Client: The target is the outer membrane chaperone Skp from Cytophagales, with this sequence: MKKITYILLMVICAGFASNVQAQTSPNVRFIDVQYVAAQLPAFKKAQTDLQAFNKLLTDELKKKQTELQKKFESYQKEAQTLSDLVRASREQELGRLRQELIKFQQTSQQQSTQKEQQLLAPIFKSITTNVEAYSKEKQIDFVLQKDRLVYDTEALNISDDILRKMGVTPKKTTPKGSENKK

The starting minibinder is: SSSDEADFRRLMRLFFELLDAIMKGDSPREVRRLMDEYMRALANSSFDPDPETKEAMQSRLRAYQRS

Predicted starting complex, target first:
């Protein structure tokens, strides 16, 4: 009776120990999305396209500012010889043009933000799609963004692997002196 | 009047300085200093700020500081 009882307890304890060793830790990696994005040809083109778009907006804003400034300079030269009624009318017109310029700049800022989102959204979606495919291939359970981590180890960084999967050779091995005074 | 004319000239000068600072990408600190100076000049003049103009300028300052 007691010998059979000890054998059953030994089997039960062995089963519990096996359960603990059968569990696996989640397979976790991290990615530096900005580092990956910055090296993509599509991201470089998007930055160039955004700069060109913003230059068009900035150039138009400068033109409008210059036109208003010329009208203000004419007002300053003439104001001493104008009647109070005519001077006040000119001031009201300049005030109205100032308000229109404020509205144009606000609209331009909104258009710039929208353009940036339109240009970048498909690029980040492409990165996410490749991270998902790579994770399924490598049986990775979670991929965390590097900028959300207090600590990480380089051995878990898949950024260069994602770049290679996307057809890009990672450039972090490039010597710093390559941009010397050109 | 002469006081109103001087107030208007100061207001327009400050507006152009503020706008130029925003377009050059000056520091948020410098843009805030110029915005505060412009808003004080507007409040002390006979040219009361309409709420939409005031909100639009403050909105651009917030957007500039985020970029």
């Amino acid at each position: 009776m007691k010998k059979i009882t000890y054998i059953l307890l030994m089997v039960i304890c062995a089963g519990f120990a096996s359960n603990v060793q059968a569990q696996t830790s989640p397979n976790v990696r991290f990615i530096d999305v900005q580092y990956v994005a910055a090296q993509l040809p599509a991201f470089k083109k998007a930055q160039t396209d955004l700069q060109a778009f913003n230059k068009l907006l900035t150039d138009e804003l400068k033109k409008k500012q210059t036109e208003l400034q010329k009208k203000f300079e004419s007002y300053q030269k003439e104001a001493q010889t104008l009647s109070d009624l005519v001077r006040a009318s000119r001031e009201q017109e300049l005030g109205r043009l100032r308000q229109e310029l404020i509205k144009f700049q606000q609209t331009s800022q909104q258009q710039s933000t929208q353009k940036e989102q339109q240009l970048l959204a498909p690029i980040f979606k492409s990165i996410t799609t490749n991270v998902e495919a790579y994770s399924k291939e490598k049986q990775i359970d979670f991929v965390l963004q590097k900028d959300r981590l207090v600590y990480d180890t380089e051995a878990l960084n898949i950024s260069d692997d994602i770049l290679r999967k996307m057809g890009v050779t990672p450039k972090k091995t490039t010597p710093k002196g390559s941009e010397n005074k050109k | 009047s002469s006081s109103d004319e001087a107030d208007f000239r100061r207001l327009m000068r400050l507006f152009f300085e503020l706008l130029d600072a925003i377009m050059k990408g000056d520091s948020p600190r410098e843009v805030r200093r110029l915005m505060d100076e412009y808003m004080r000049a507007l409040a002390n003049s006979s040219f009361d700020p309409d709420p939409e103009t005031k909100e639009a300028m403050q909105s651009r300052l917030r957007a500039y500081q985020r970029s």

Consultant: Every structure and every verdict on binding here comes from computation, not from experiment.

Client: What happens in the first step, with p.Glu5Ile and p.Met12Ala in the binder?

Consultant: The variant is predicted to bind much more weakly. In the binder's first helix, Glu5 only grazes the target, while Met12 rests against target Leu68 and Phe72. Afterward, no reliable pose emerges. Alanine probably leaves that hydrophobic patch uncovered, though either replacement could contribute. The starting sequence remains the working design.

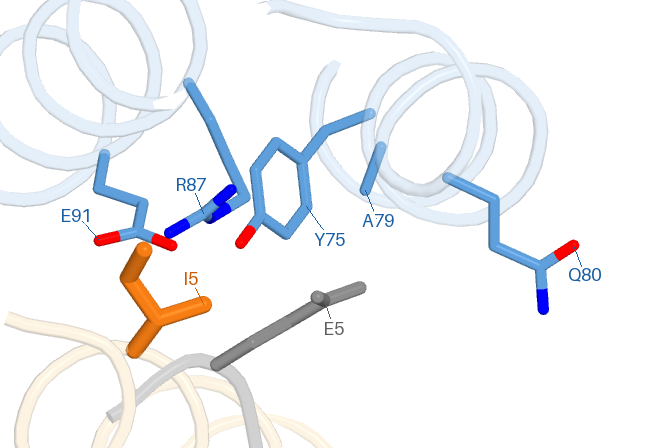
The p.Glu5Ile variant is laid onto the earlier pose near target Tyr75, Arg87 and Glu91, with the old side chain gray, the new one orange and target residues blue. Throughout, dashed lines are the polar contacts of just the one model drawn; the text follows the consensus of the predictions, so the two can differ.

Client: What about p.Ser1Arg with p.Leu11Tyr?

Consultant: This pair is expected to reduce affinity, so it is dropped. Binder Ser1, at the chain's tip, and Leu11, in the first helix, brush target Arg87 and Arg98 respectively. The variant cannot be placed with confidence. Charge repulsion or tyrosine's bulk might be responsible, but such faint contacts settle little.

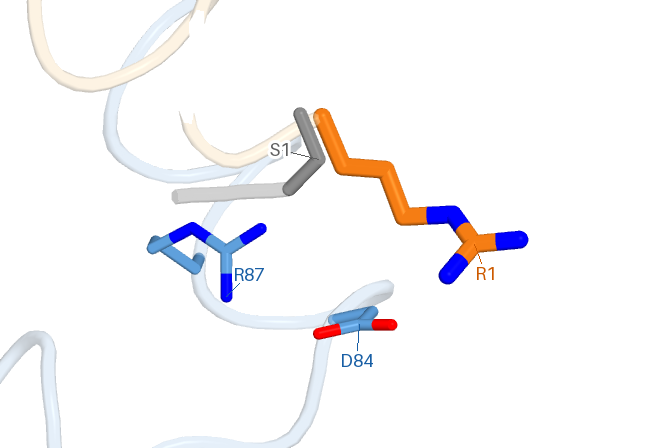
Here p.Ser1Arg appears beside target Asp84 and Arg87.

Client: And p.Ile22Thr with p.Ala56Arg?

Consultant: Predicted affinity is about the same. Binder position 22 skims target Gln105 with either side chain. In the third helix, Arg56 reaches further than alanine, lying against target Lys103 and Gln106 and hydrogen bonding to the latter. The added contacts bring no net gain, and neither replacement is kept.

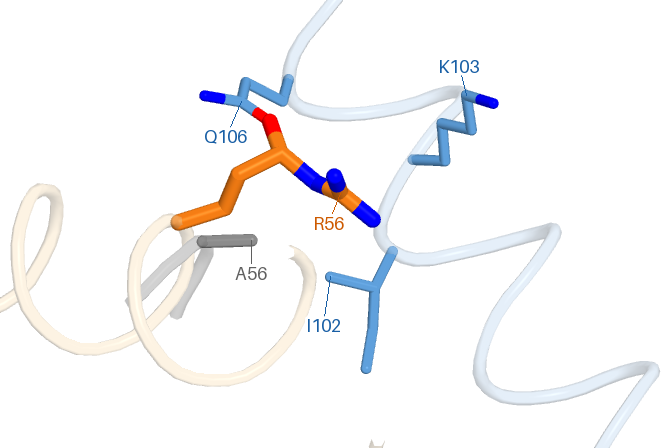
Target Ile102, Lys103 and Gln106 are drawn around p.Ala56Arg.

Client: How do p.Phe15Asp and p.Phe16Met fare?

Consultant: They are expected to reduce affinity sharply and are discarded. Both rings project from the binder's first helix, Phe15 onto target Arg98, Leu101 and Ile102, and Phe16 onto target Gln65, Leu68, Gln69 and Phe72. Without them, the pose is uncertain. Burying aspartate against hydrophobic side chains is plausibly costly, although this step cannot separate the two effects.

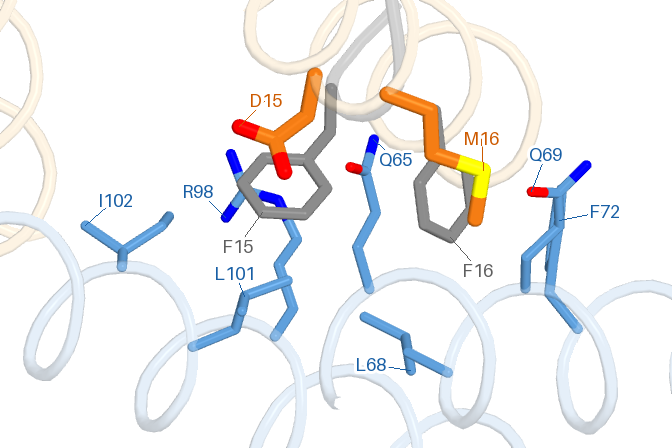
The view shows p.Phe15Asp and p.Phe16Met with target Leu68, Phe72, Arg98, Leu101 and Ile102.

Client: What comes of p.Met23Gln with p.Arg60Gln?

Consultant: This variant is predicted to bind more tightly and becomes the working design. Binder Gln23 gives up methionine's contacts with target Leu61 and Lys62 and only grazes Gln65, while binder position 60 still lies against target Gln105. Elsewhere, binder Glu5 gains a salt bridge to target Arg87 and binder Thr53 meets target Ile102, though binder Phe16 and Leu19 lose some packing. The local contacts do not readily explain the gain.

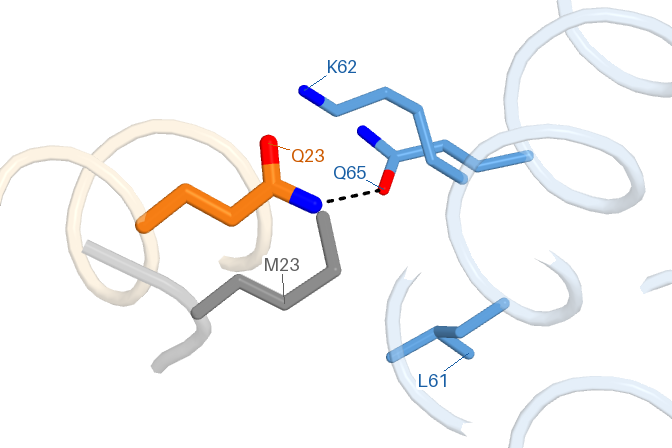
Here p.Met23Gln is shown with target Leu61, Lys62 and Gln65.

Client: What does p.Phe8Gln do alone?

Consultant: It is expected to reduce affinity greatly and is not adopted. Binder Phe8, early in the first helix, nestles against target Tyr75, Glu91 and Leu94. With glutamine, no dependable pose is found. A smaller, polar side chain presumably cannot replace the ring's broad nonpolar face.

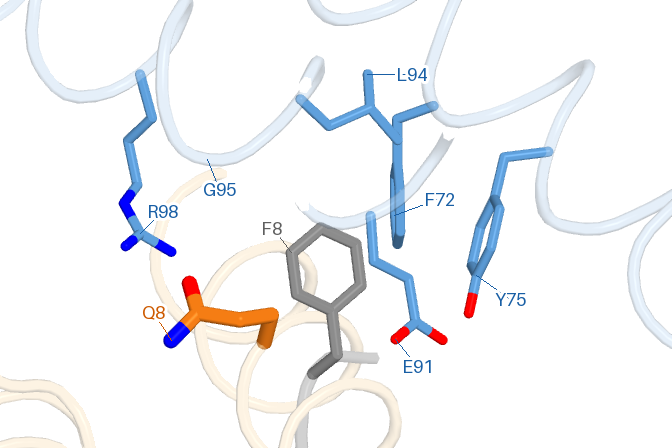
The p.Phe8Gln variant is laid onto the earlier pose among target Phe72, Tyr75, Glu91 and Leu94.

Client: And p.Glu5Ile together with p.Phe16Gly?

Consultant: The result is predicted to bind far more weakly, leaving the working design unchanged. Isoleucine cannot form binder Glu5's salt bridge with target Arg87. Glycine removes the ring covering target Leu68, Gln69 and Phe72, and also tends to destabilize helices. The variant has no convincing pose, and both losses may matter.

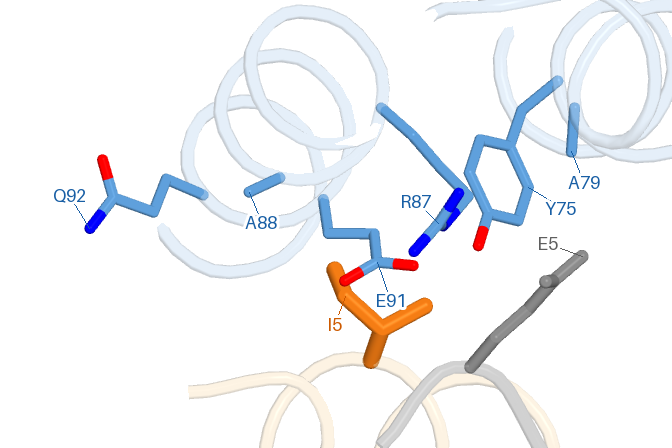
The p.Glu5Ile variant is laid onto the earlier pose beside target Tyr75, Arg87 and Glu91.

Client: How about p.Leu11Ile with p.Gln23Ile?

Consultant: Together they are expected to enhance affinity, and both enter the working design. Binder position 11 still just brushes target Arg98, but Ile23 settles against target Leu61 and Lys62, which glutamine did not. Binder Phe16, Leu19 and Tyr38 gain packing, while Asp50, Ala56 and Gln60 lose contacts. Isoleucine plausibly suits the leucine and the lysine's hydrocarbon stem, though the credit belongs to the pair.

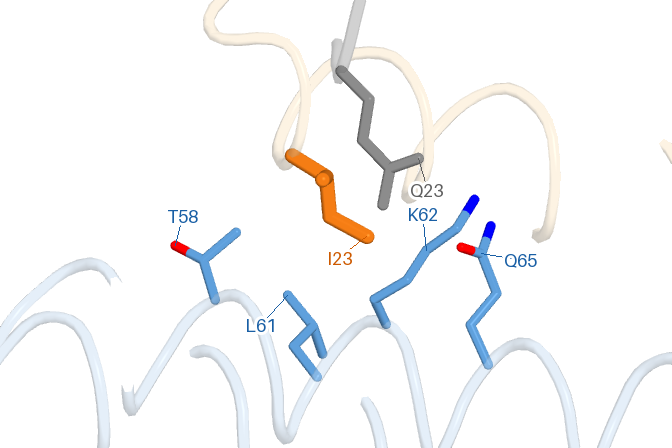
Target Thr58, Leu61, Lys62 and Gln65 surround p.Gln23Ile.

Client: What follows from p.Tyr38Trp and p.Glu52Lys?

Consultant: This variant is predicted to bind much more weakly and is set aside. Tyr38, in the binder's second helix, packs against and hydrogen bonds to target Arg98, whereas tryptophan meets target Ile102 instead. Binder Glu52 forms a salt bridge with target Lys103, whereas lysine makes no lasting contact, perhaps because like charges repel. The pose shifts, and binder Phe8 and Phe15 lose some packing.

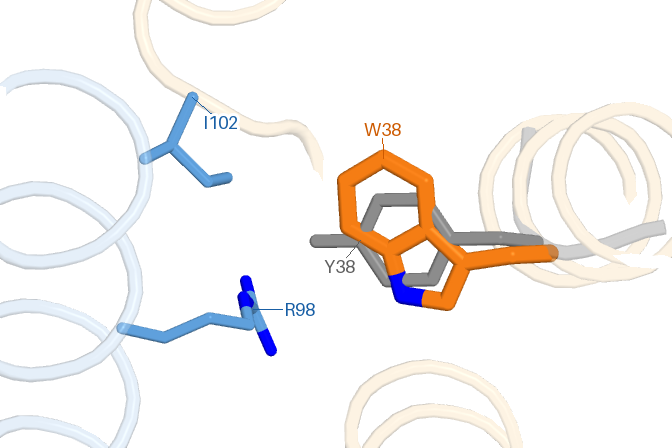
Here p.Tyr38Trp appears with target Arg98 and Ile102.

Client: What about p.Glu5Ser with p.Phe16Leu?

Consultant: Expected affinity hardly changes, so the working design stays. Binder Ser5 trades contact with target Arg87 for a hydrogen bond to Glu91. Binder Leu16 loses the packing and backbone hydrogen bond with target Gln65 but still covers Leu68, Gln69 and Phe72. Other contacts come and go. This suggests that a sizable hydrophobic side chain can serve at position 16 without being aromatic.

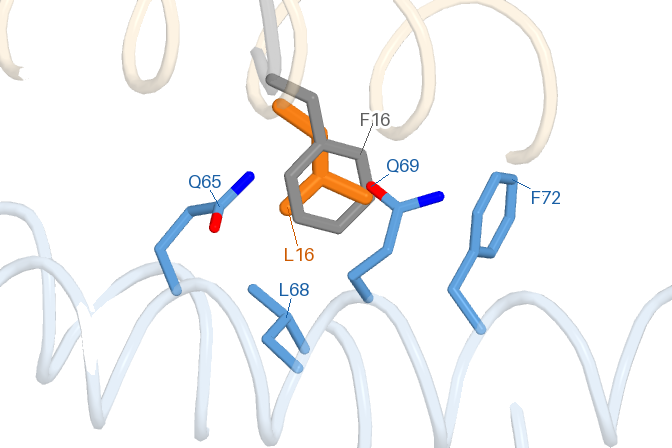
The view shows p.Phe16Leu against target Gln65, Leu68, Gln69 and Phe72.

Client: And p.Ala56Trp by itself?

Consultant: It is predicted to bind about as tightly and is not retained. Binder Ala56 only grazes target Gln106, while tryptophan leans on target Ile102 and hydrogen bonds to Gln105. Meanwhile binder Phe15, Tyr38 and Met57 lose packing, so the gains and losses may cancel.

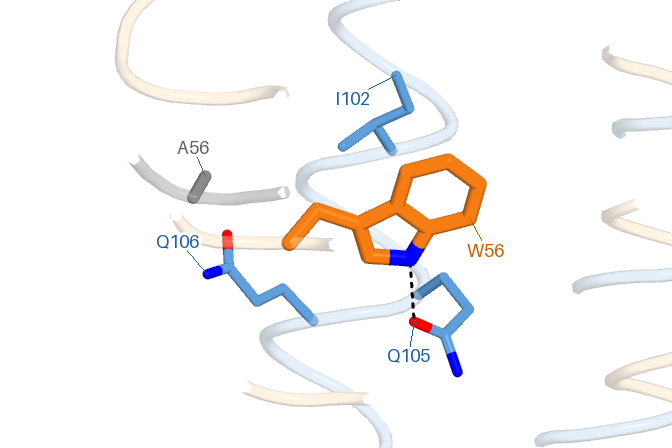
Target Ile102, Gln105 and Gln106 are drawn with p.Ala56Trp.

Client: How do p.Asp50Phe and p.Glu52Tyr turn out?

Consultant: They are expected to reduce affinity, and neither is carried forward. In a binder loop, Asp50 skims target Gln99, whereas phenylalanine lies on target Gly95 and Arg96. Binder Tyr52 touches target Lys103 but cannot make glutamate's salt bridge, and binder Phe15 and Tyr38 lose packing. Acidic groups probably suit this positively charged stretch better than rings.

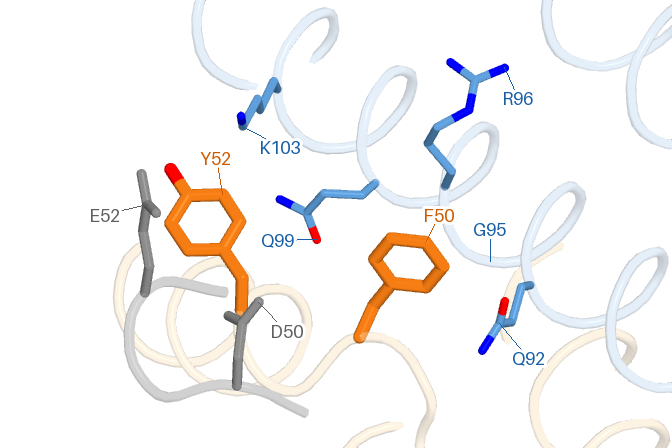
For p.Asp50Phe and p.Glu52Tyr, the old binder is laid onto the new pose near target Gly95, Arg96, Gln99 and Lys103.

Client: What does p.Gln60Met do?

Consultant: With it, the binder is predicted to bind more tightly, and it joins the working design. In the binder's third helix, Gln60 hydrogen bonds to target Gln105, while methionine stretches across Gln105, Gln106 and Gln109. Binder Ile11 also settles on target Arg98, and binder Asp50 gains a backbone hydrogen bond with target Gln99 and a salt bridge to Lys103. Glutamines have nonpolar stems, and covering them with a flexible hydrophobic chain seems worth more than the lost hydrogen bond.

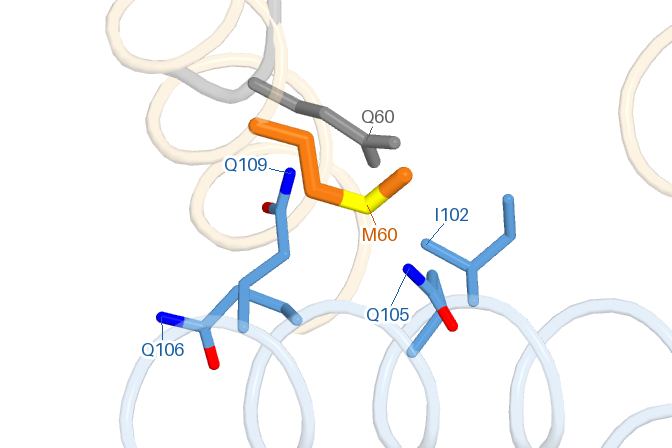
Here p.Gln60Met is shown with target Ile102, Gln105, Gln106 and Gln109.

Client: And p.Phe16Gln alone?

Consultant: A large reduction in affinity is expected, so phenylalanine stays. Binder Phe16 covers target Gln65, Leu68, Gln69 and Phe72, and the glutamine variant yields no trustworthy pose. Since leucine was tolerated in an earlier pair, the likely problem is a polar amide facing the target's leucine and phenylalanine.

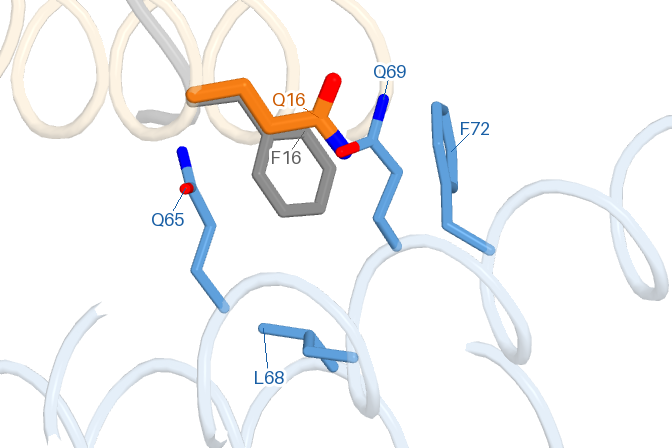
The p.Phe16Gln variant is laid onto the earlier pose beside target Gln65, Leu68, Gln69 and Phe72.

Client: What about p.Phe16Tyr with p.Ala63His?

Consultant: That combination is predicted to bind far more weakly and is dropped. The binder takes a different pose, with Tyr16 leaving its usual patch for target Phe142. Binder position 63, formerly brushing target Gln109, now packs on target Leu149 and hydrogen bonds to its backbone. Tyrosine's hydroxyl may fit the original site poorly, but the histidine could also be responsible.

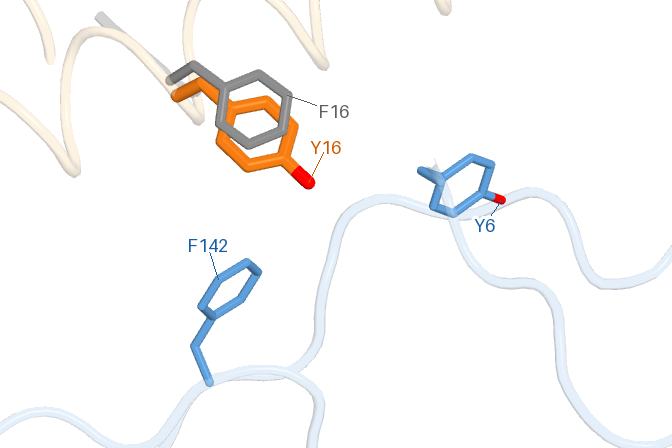
For p.Phe16Tyr, the old binder is laid onto the new pose, with target Tyr6 and Phe142 drawn.

Client: How does p.Tyr64Phe fare?

Consultant: Predicted affinity is essentially unchanged, and tyrosine is kept. Tyr64, late in the binder's third helix, rests on target Gln109 and hydrogen bonds to it, while phenylalanine only skims that residue. This contact appears to contribute little.

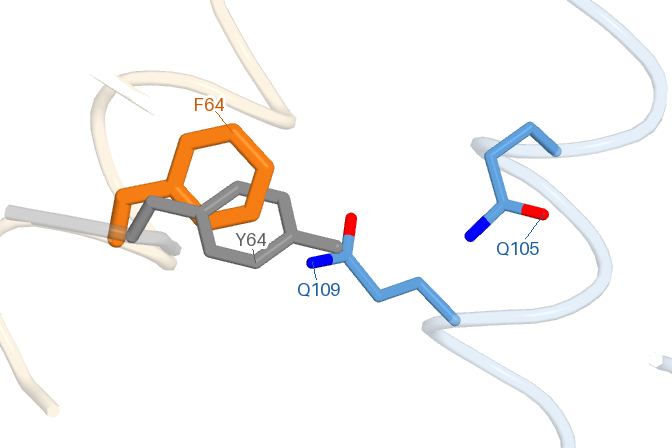
Target Gln105 and Gln109 are shown beside p.Tyr64Phe.

Client: Which design comes out best overall?

Consultant: The working design carrying p.Leu11Ile, p.Met23Ile and p.Arg60Met relative to the start. It is predicted to bind much more tightly than the starting binder, with a confidently modelled interface.

Its sequence is: SSSDEADFRRIMRLFFELLDAIIKGDSPREVRRLMDEYMRALANSSFDPDPETKEAMQSMLRAYQRS

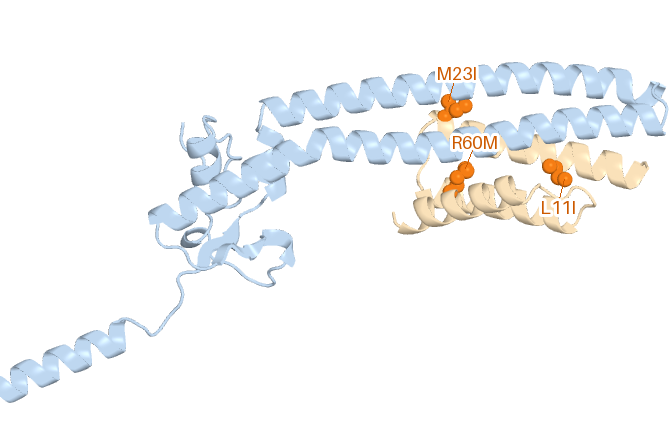
The whole final complex shows the target in pale blue, the binder in pale orange and the side chains that differ from the start as orange spheres.

Client: So what does this target want from a binder?

Consultant: The predictions favor a hydrophobic stripe along the binder's first helix, where Phe8, Met12, Phe15 and Phe16 cover target Leu68, Phe72, Tyr75, Leu94, Leu101 and Ile102. The evidence is clearest at positions 8 and 16, where glutamine alone is expected to reduce affinity greatly, though leucine appears acceptable at 16. Binder Leu19 and Ile23 extend the stripe to target Leu61, and methionine is favored at binder position 60, across target Gln105, Gln106 and Gln109.

Around that core, they favor keeping binder Tyr38 against target Arg98, and acidic residues at binder positions 50 and 52 facing target Lys103, although those lessons rest on paired replacements. They argue against polar or tiny side chains at the heart of the stripe, and against trading the acids for rings or a positive charge. Extra bulk at binder position 56 brings no predicted benefit, and the hydroxyl at 64 appears dispensable.